# A helical minibinder against ATG12

Target, the ubiquitin-like protein ATG12 from Triparma: MATPTAPSPPKTKIQFVPVGSAPILTKTKYKLSSSEPFSSVSMFLRRILALPQETGLFIYIGNSFSPNPMELVGEIDKCFSVNGELQVHYCLQEAWG

Starting binder, 86 residues: SRAARIRRVARRVRSFGEDLLAAARRNPKLSPEEAAAHRRYGRRLLEIARSGPPVFVELRALRAELARSSSILARMMYRFISNLLQ

The site combines a target helix (E75 to F80) with the loops beside it. It offers the exposed rings of target F65 and F80, the charges of E71, E75, D77 and K78, and accessible backbone around N63 and S64. The binder approaches mainly with helices 1 and 4. All structures and binding effects here are computed predictions, not experimental measurements.

Each mutant is built on the best design so far, the incumbent, and compared with it. Mutations always refer to the binder.

## Helix 1 and the rim of the site

R8->F + L73->F is disfavored by the calculation. Binder R8 lies against target G97, whereas the new ring lies against W96. Binder F73 reaches target C79, but binder H38 stops packing there, so the mutant may only be trading contacts.

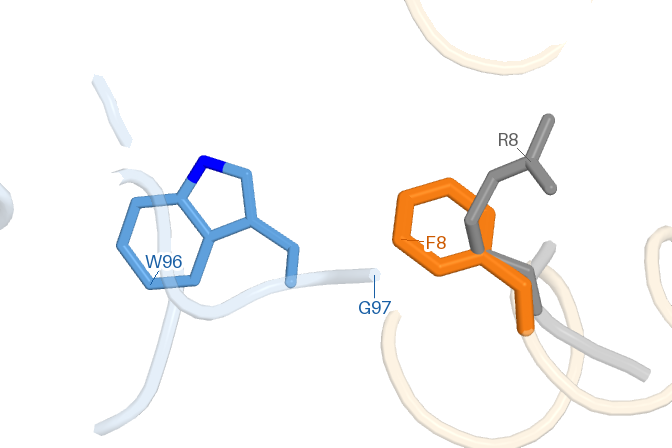
R8->F near target W96 and G97, with the old side chain gray, the new one orange and target residues blue. Each close-up shows one of several predicted models, with close polar atoms joined by dashes; the discussion ignores those that don't recur across predictions.

D19->E + L20->A + A23->K + L73->F brings a large predicted loss, and the binder cannot be placed reliably. In the incumbent, D19 hydrogen-bonds to the backbone of target N63 and L20 covers target F80. Lengthening the first and trimming the second could undo both contacts, though neither is tested alone.

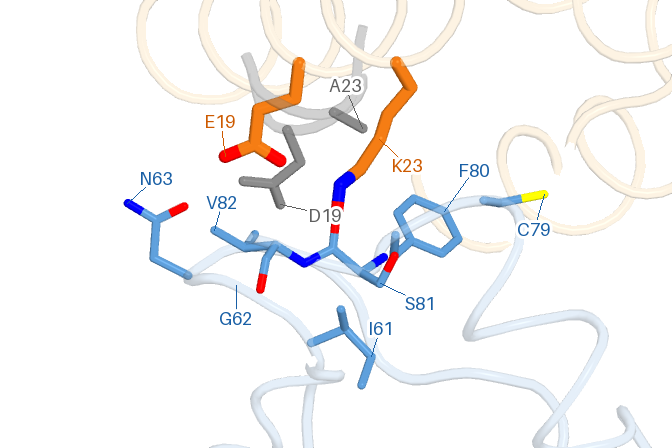
A23->K and D19->E near target G62, N63 and F80.

With R26->E + L30->F + R75->K + F80->L, the modelled interface deteriorates sharply. Binder R75 pairs with target E71 and E75, but lysine holds no lasting contact, suggesting that charge alone cannot replace arginine's broad, forked tip. Binder E26 packs on target V82, and F30 stays peripheral. Binder L80 still meets target F65, while binder F16 loses it.

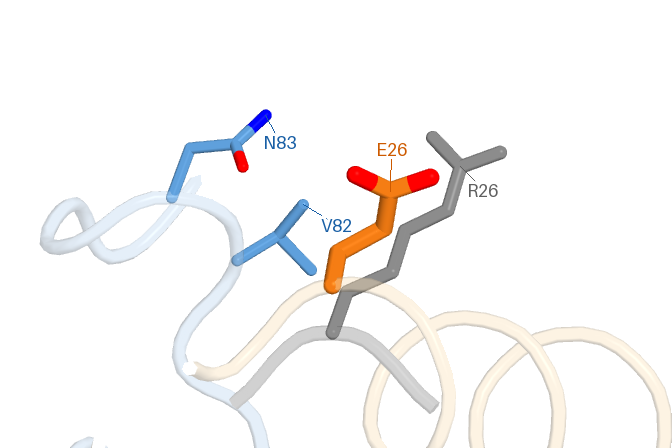
R26->E near target V82 and N83.

Predicted affinity decreases with E18->Y + E34->Y. Binder position 18 only grazes target N63 either way. The likelier cost is at binder 34, where tyrosine gives up the salt bridge to target K78 and finds no replacement. Binder K29 also loses its backbone hydrogen bond to that lysine.

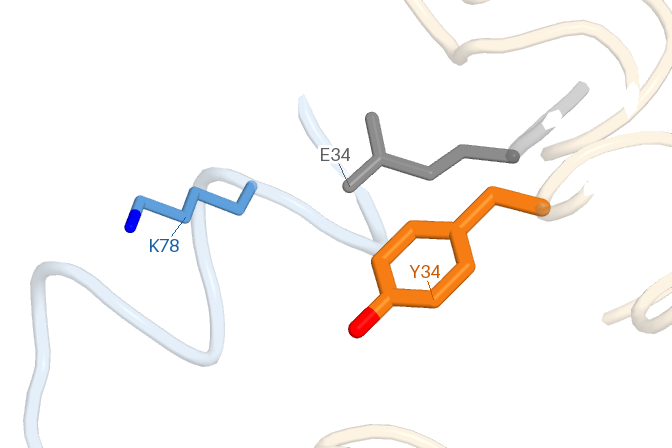
E34->Y near target K78.

## The aromatic patch and the charged helix

F16->H + L20->P is computed to be strongly unfavorable. Binder F16 spans target F65 and F80, while the more polar histidine keeps only F65. Proline still touches target F80 but probably distorts helix 1, which would fit the loss of binder R12's hydrogen bond to the target S64 backbone.

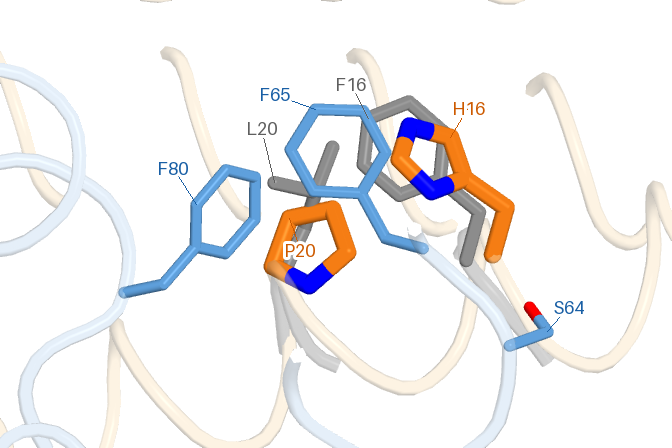
F16->H and L20->P near target S64, F65 and F80.

For E34->R + I72->H, the calculation returns a large loss. Binder R34 finds a salt bridge with target E75, but puts positive charge beside target K78, and binder R75 loses its own bridge to E75. The two arginines may compete. Binder H72 keeps isoleucine's contact with target E75 but not with C79.

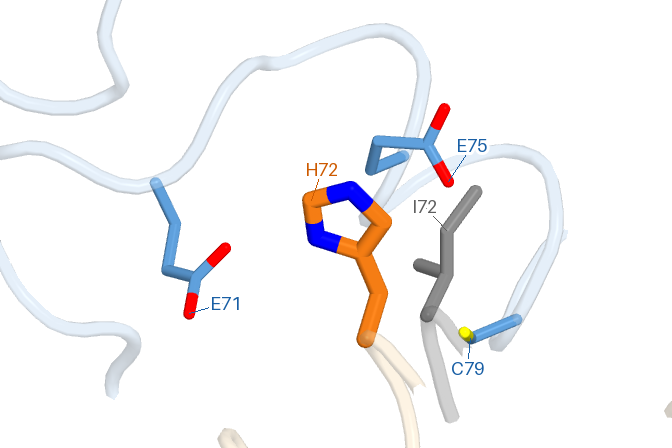
I72->H near target E71, E75 and C79.

F16->Y + L30->F is heavily disfavored by the calculation. Tyrosine still spans target F65 and F80, and binder position 30 remains marginal. Binder D19, N27 and K29 each lose a contact, while others form. The added hydroxyl may sit poorly in a greasy patch, but the contacts do not clearly explain so large an effect.

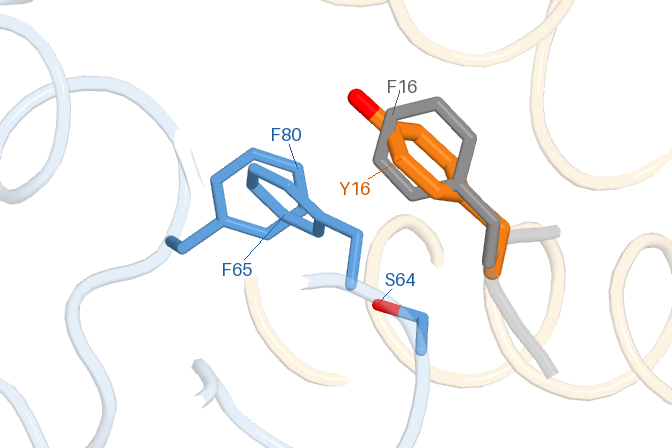
F16->Y near target S64, F65 and F80.

The modelled interface deteriorates with S15->T + F16->L + D19->T + R75->V. Binder T15 shifts from target N63 to S64, and L16 only brushes the two target rings. Binder T19 drops the hydrogen bond to target N63, and V75 cannot form salt bridges. New packing by binder R26, L30 and L73 apparently fails to compensate.

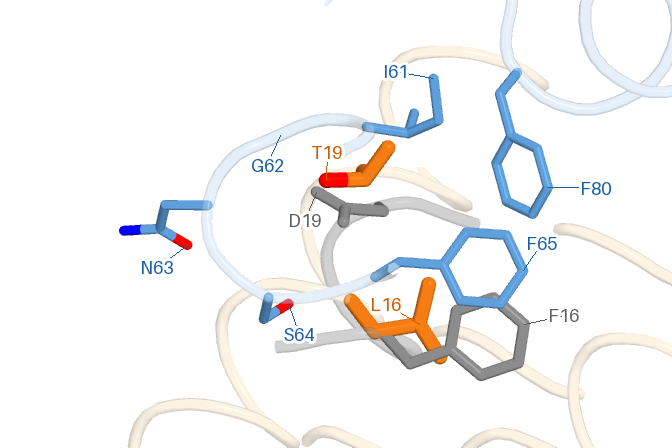
D19->T and F16->L near target N63, F65 and F80.

## Around target F80 and the S64 loop

S15->A + A23->R gives a predicted gain and becomes the incumbent. Where alanine hardly reaches the target, binder R23 packs on target F80 and V82 and hydrogen-bonds to the F80 backbone. Binder A15 gives up serine's packing on target N63, while nearby R12 adds contacts with target S64 and S66. The benefit could come from the longer reach at 23, alanine's preference for helices at 15, or both.

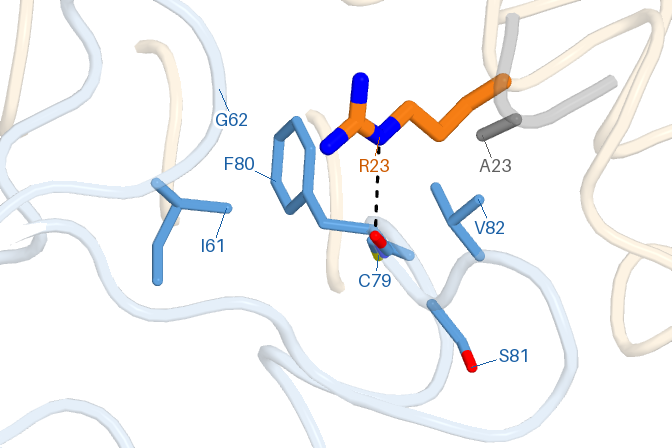
A23->R near target F80, S81 and V82.

Predicted affinity decreases steeply with L20->F + I72->L + R79->D + F80->L, and no dependable complex emerges. Binder R79 forms a salt bridge with target E71, so aspartate would replace attraction with repulsion. The other mutations reshape side chains that rest on target F80, C79 and F65, leaving the cause unresolved.

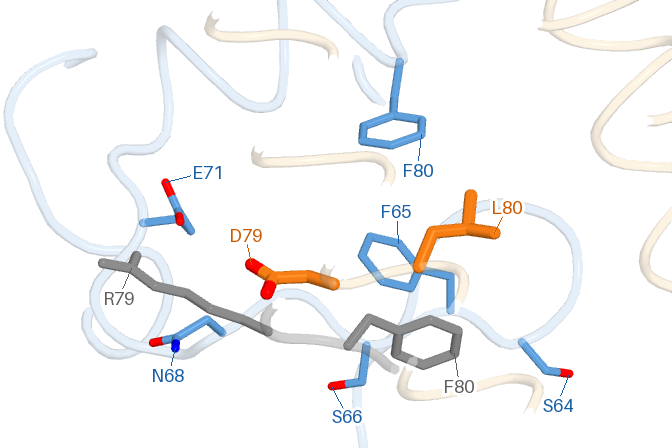
R79->D and F80->L near target F65, N68 and E71.

F16->W + R75->Y also produces a large predicted loss, with the binder's placement uncertain. Tryptophan may be too bulky for the space against target F65 and F80, and tyrosine cannot reproduce arginine's ionic pairing with target E71 and E75.

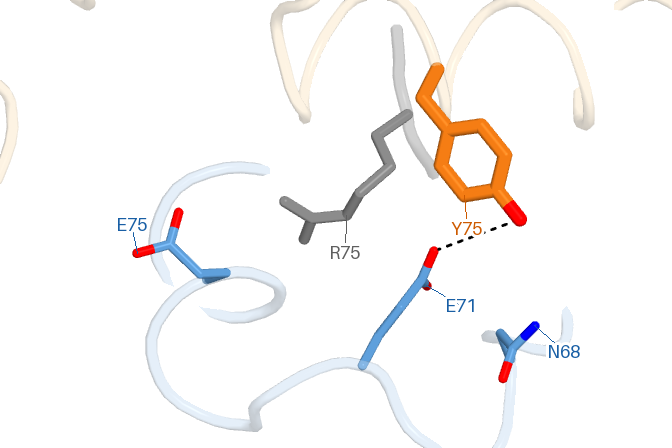
R75->Y near target N68, E71 and E75.

F16->I + R23->M leaves predicted affinity essentially unchanged, and the incumbent stays. Binder I16 keeps target F65 but loses F80, while binder M77 newly packs on F65. Binder M23 preserves the packing on target F80 and V82 without the hydrogen bond, and binder R12 sheds its recently added contacts. In this combination, neither the ring at 16 nor the charge at 23 appears essential.

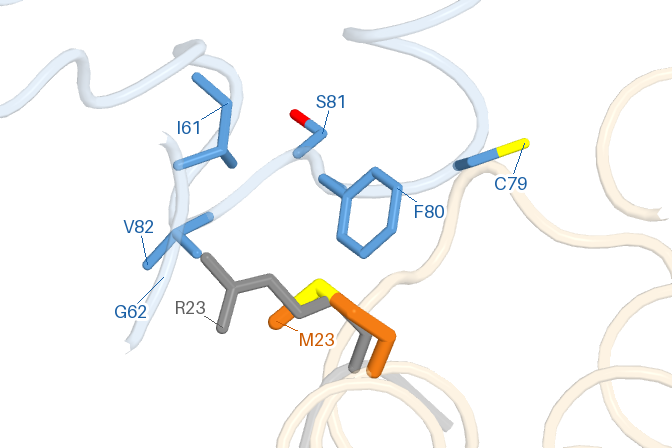
R23->M near target F80, S81 and V82.

R8->V + D19->M + L73->I + R75->Q is computed to be very unfavorable and yields no trustworthy binding arrangement. Methionine cannot replicate binder D19's hydrogen bonds to the backbone and side chain of target N63, and glutamine removes the charge facing target E71 and E75. These are likelier causes than the lightly engaged binder positions 8 and 73.

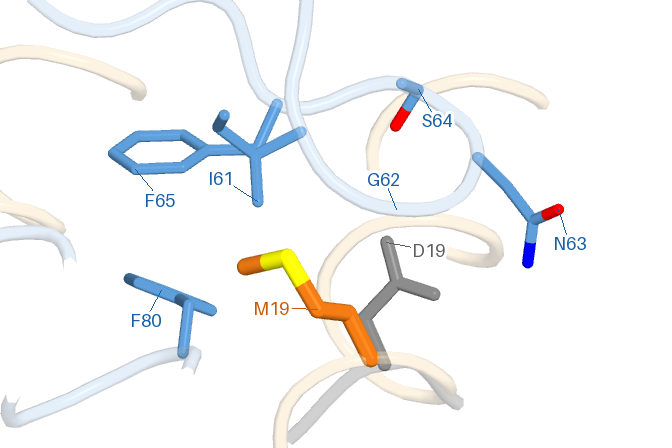
D19->M, laid onto the incumbent's pose, near target G62, N63 and S64.

## Helix 4 and the flanking loops

With M76->F + R79->Q, the modelled interface improves, and both mutations are carried forward. Binder M76 already sits among target F65, E71, I76, C79 and F80; phenylalanine keeps them all and adds E75, plausibly filling the hollow better. Binder Q79 exchanges the salt bridge for hydrogen bonds to target E71 and the N68 backbone. Binder R26 gains a backbone hydrogen bond with target N83, although binder R12 loses some contacts with target S64 and S66.

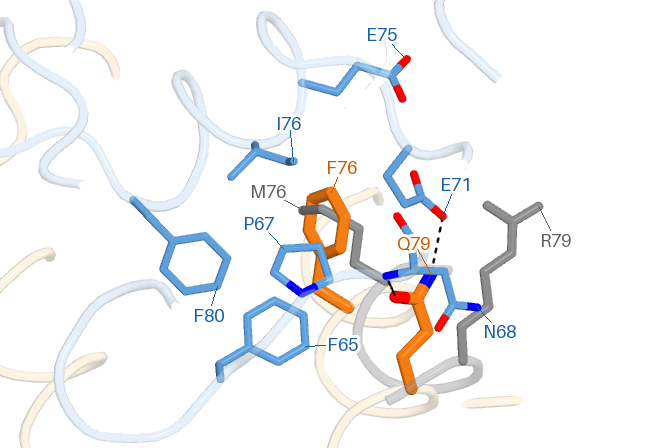
M76->F and R79->Q near target F65, N68, E71, I76 and F80.

R23->A + R26->N + I72->R + N83->E is favored by the calculation and becomes the incumbent. Binder R72 keeps isoleucine's packing on target E75 and C79 and adds a salt bridge to E75, a plausible benefit despite the nearby target K78. Binder N26 retains the backbone bond to target N83, and binder R12, A15 and F16 gain contacts with target S64 or W96.

The mutant wins even though binder 23 reverts to alanine, surrendering its hold on target F80, and binder E83 sits near the like charge of target E94. The individual mutations therefore need not all be helpful.

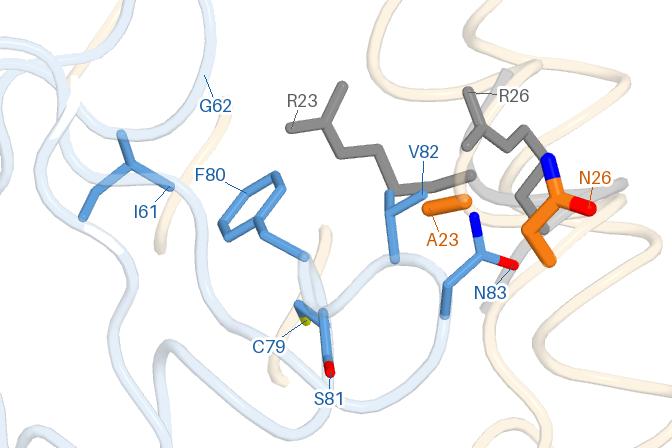
R23->A and R26->N near target F80, V82 and N83.

A large predicted loss follows L73->F + F80->I. Binder F73 hardly engages the target. At binder 80, isoleucine keeps target F65 but loses S64, and binder R12 and A15 lose contacts with target S64 and W96, respectively. The flat ring may help seat this loop, although L73->F appears only in losing mutants and could share the cost.

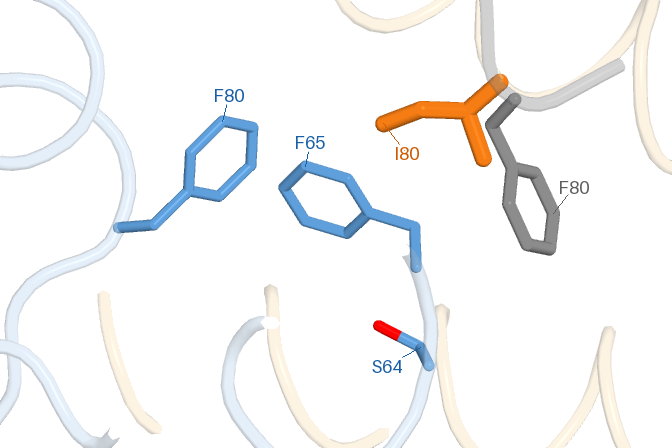
F80->I near target S64, F65 and F80.

F16->L + A23->Y + R75->H + F76->Q makes the modelled interface deteriorate severely. Binder Q76 hydrogen-bonds to target E71 but abandons F65, E75, I76 and C79, probably leaving the hollow underfilled. Binder H75 replaces its predecessor's salt bridges with a hydrogen bond to target E71. Binder L16 loses target F80, and Y23's new packing on target F80 and V82 does not rescue the mutant.

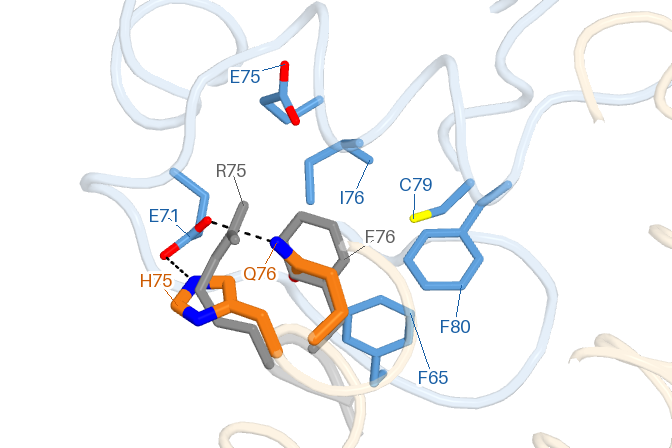
F76->Q and R75->H near target F65, E71, E75 and I76.

R8->V + R12->I + A15->K + N26->A is computed to be unfavorable. Binder I12 loses arginine's hydrogen bonds with target S64 and its packing on W96, the most evident cost. Binder K15 moves from target W96 to N63, and V8 loses touch. Binder A26 keeps the bond to target N83, as expected for a contact between backbones.

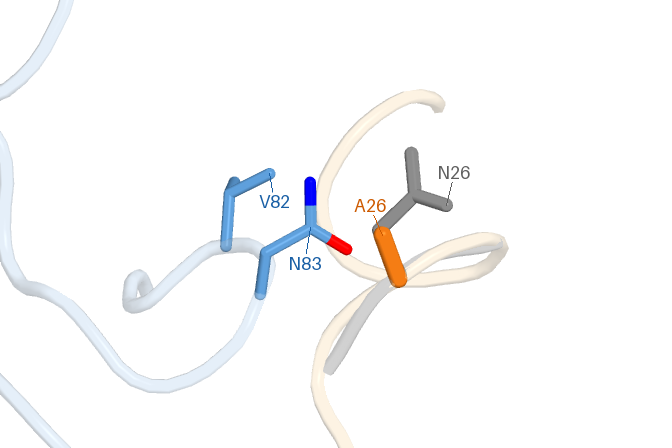
N26->A near target V82 and N83.

## The whole interface

The best design carries S15->A + R26->N + I72->R + M76->F + R79->Q + N83->E. Its predicted affinity is far higher than that of the starting binder, and its interface is modelled with confidence.

Final binder: SRAARIRRVARRVRAFGEDLLAAARNNPKLSPEEAAAHRRYGRRLLEIARSGPPVFVELRALRAELARSSSRLARFMYQFISELLQ

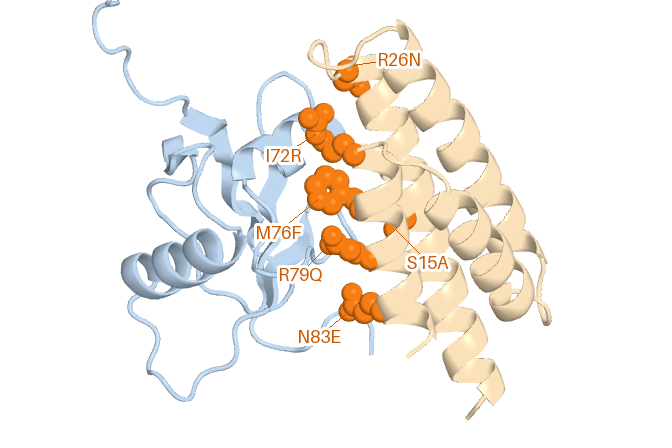
The final complex, with the target pale blue, the binder pale orange and side chains that differ from the start as orange spheres.

Because mutations always come in groups, the preferences at single positions are inferences. The predictions favor a hydrophobic core over target F65, I76, C79 and F80, supplied by binder F16, L20, F76 and F80. Isoleucine at 16 is tolerated alongside M23.

Around that core, they favor arginines at binder 72 and 75 facing the target's acidic E71 and E75, with glutamine at 79 bonding to target E71 and N68. Binder R12 and D19 hydrogen-bond to the target's N63–S64 loop, with a small alanine at 15 between them. On the opposite rim, binder N27 and H38 bond to target backbone and K29 pairs with target D77, though these positions are never varied. Binder 23 can be small or long, and 26 works through its backbone.

The predictions argue against replacing binder R75, even with lysine, or changing D19 or E34. They also disfavor polar groups or proline in the core, aliphatic substitutes for binder F80, aspartate opposite target E71, and added rings at the peripheral binder positions 30 and 73.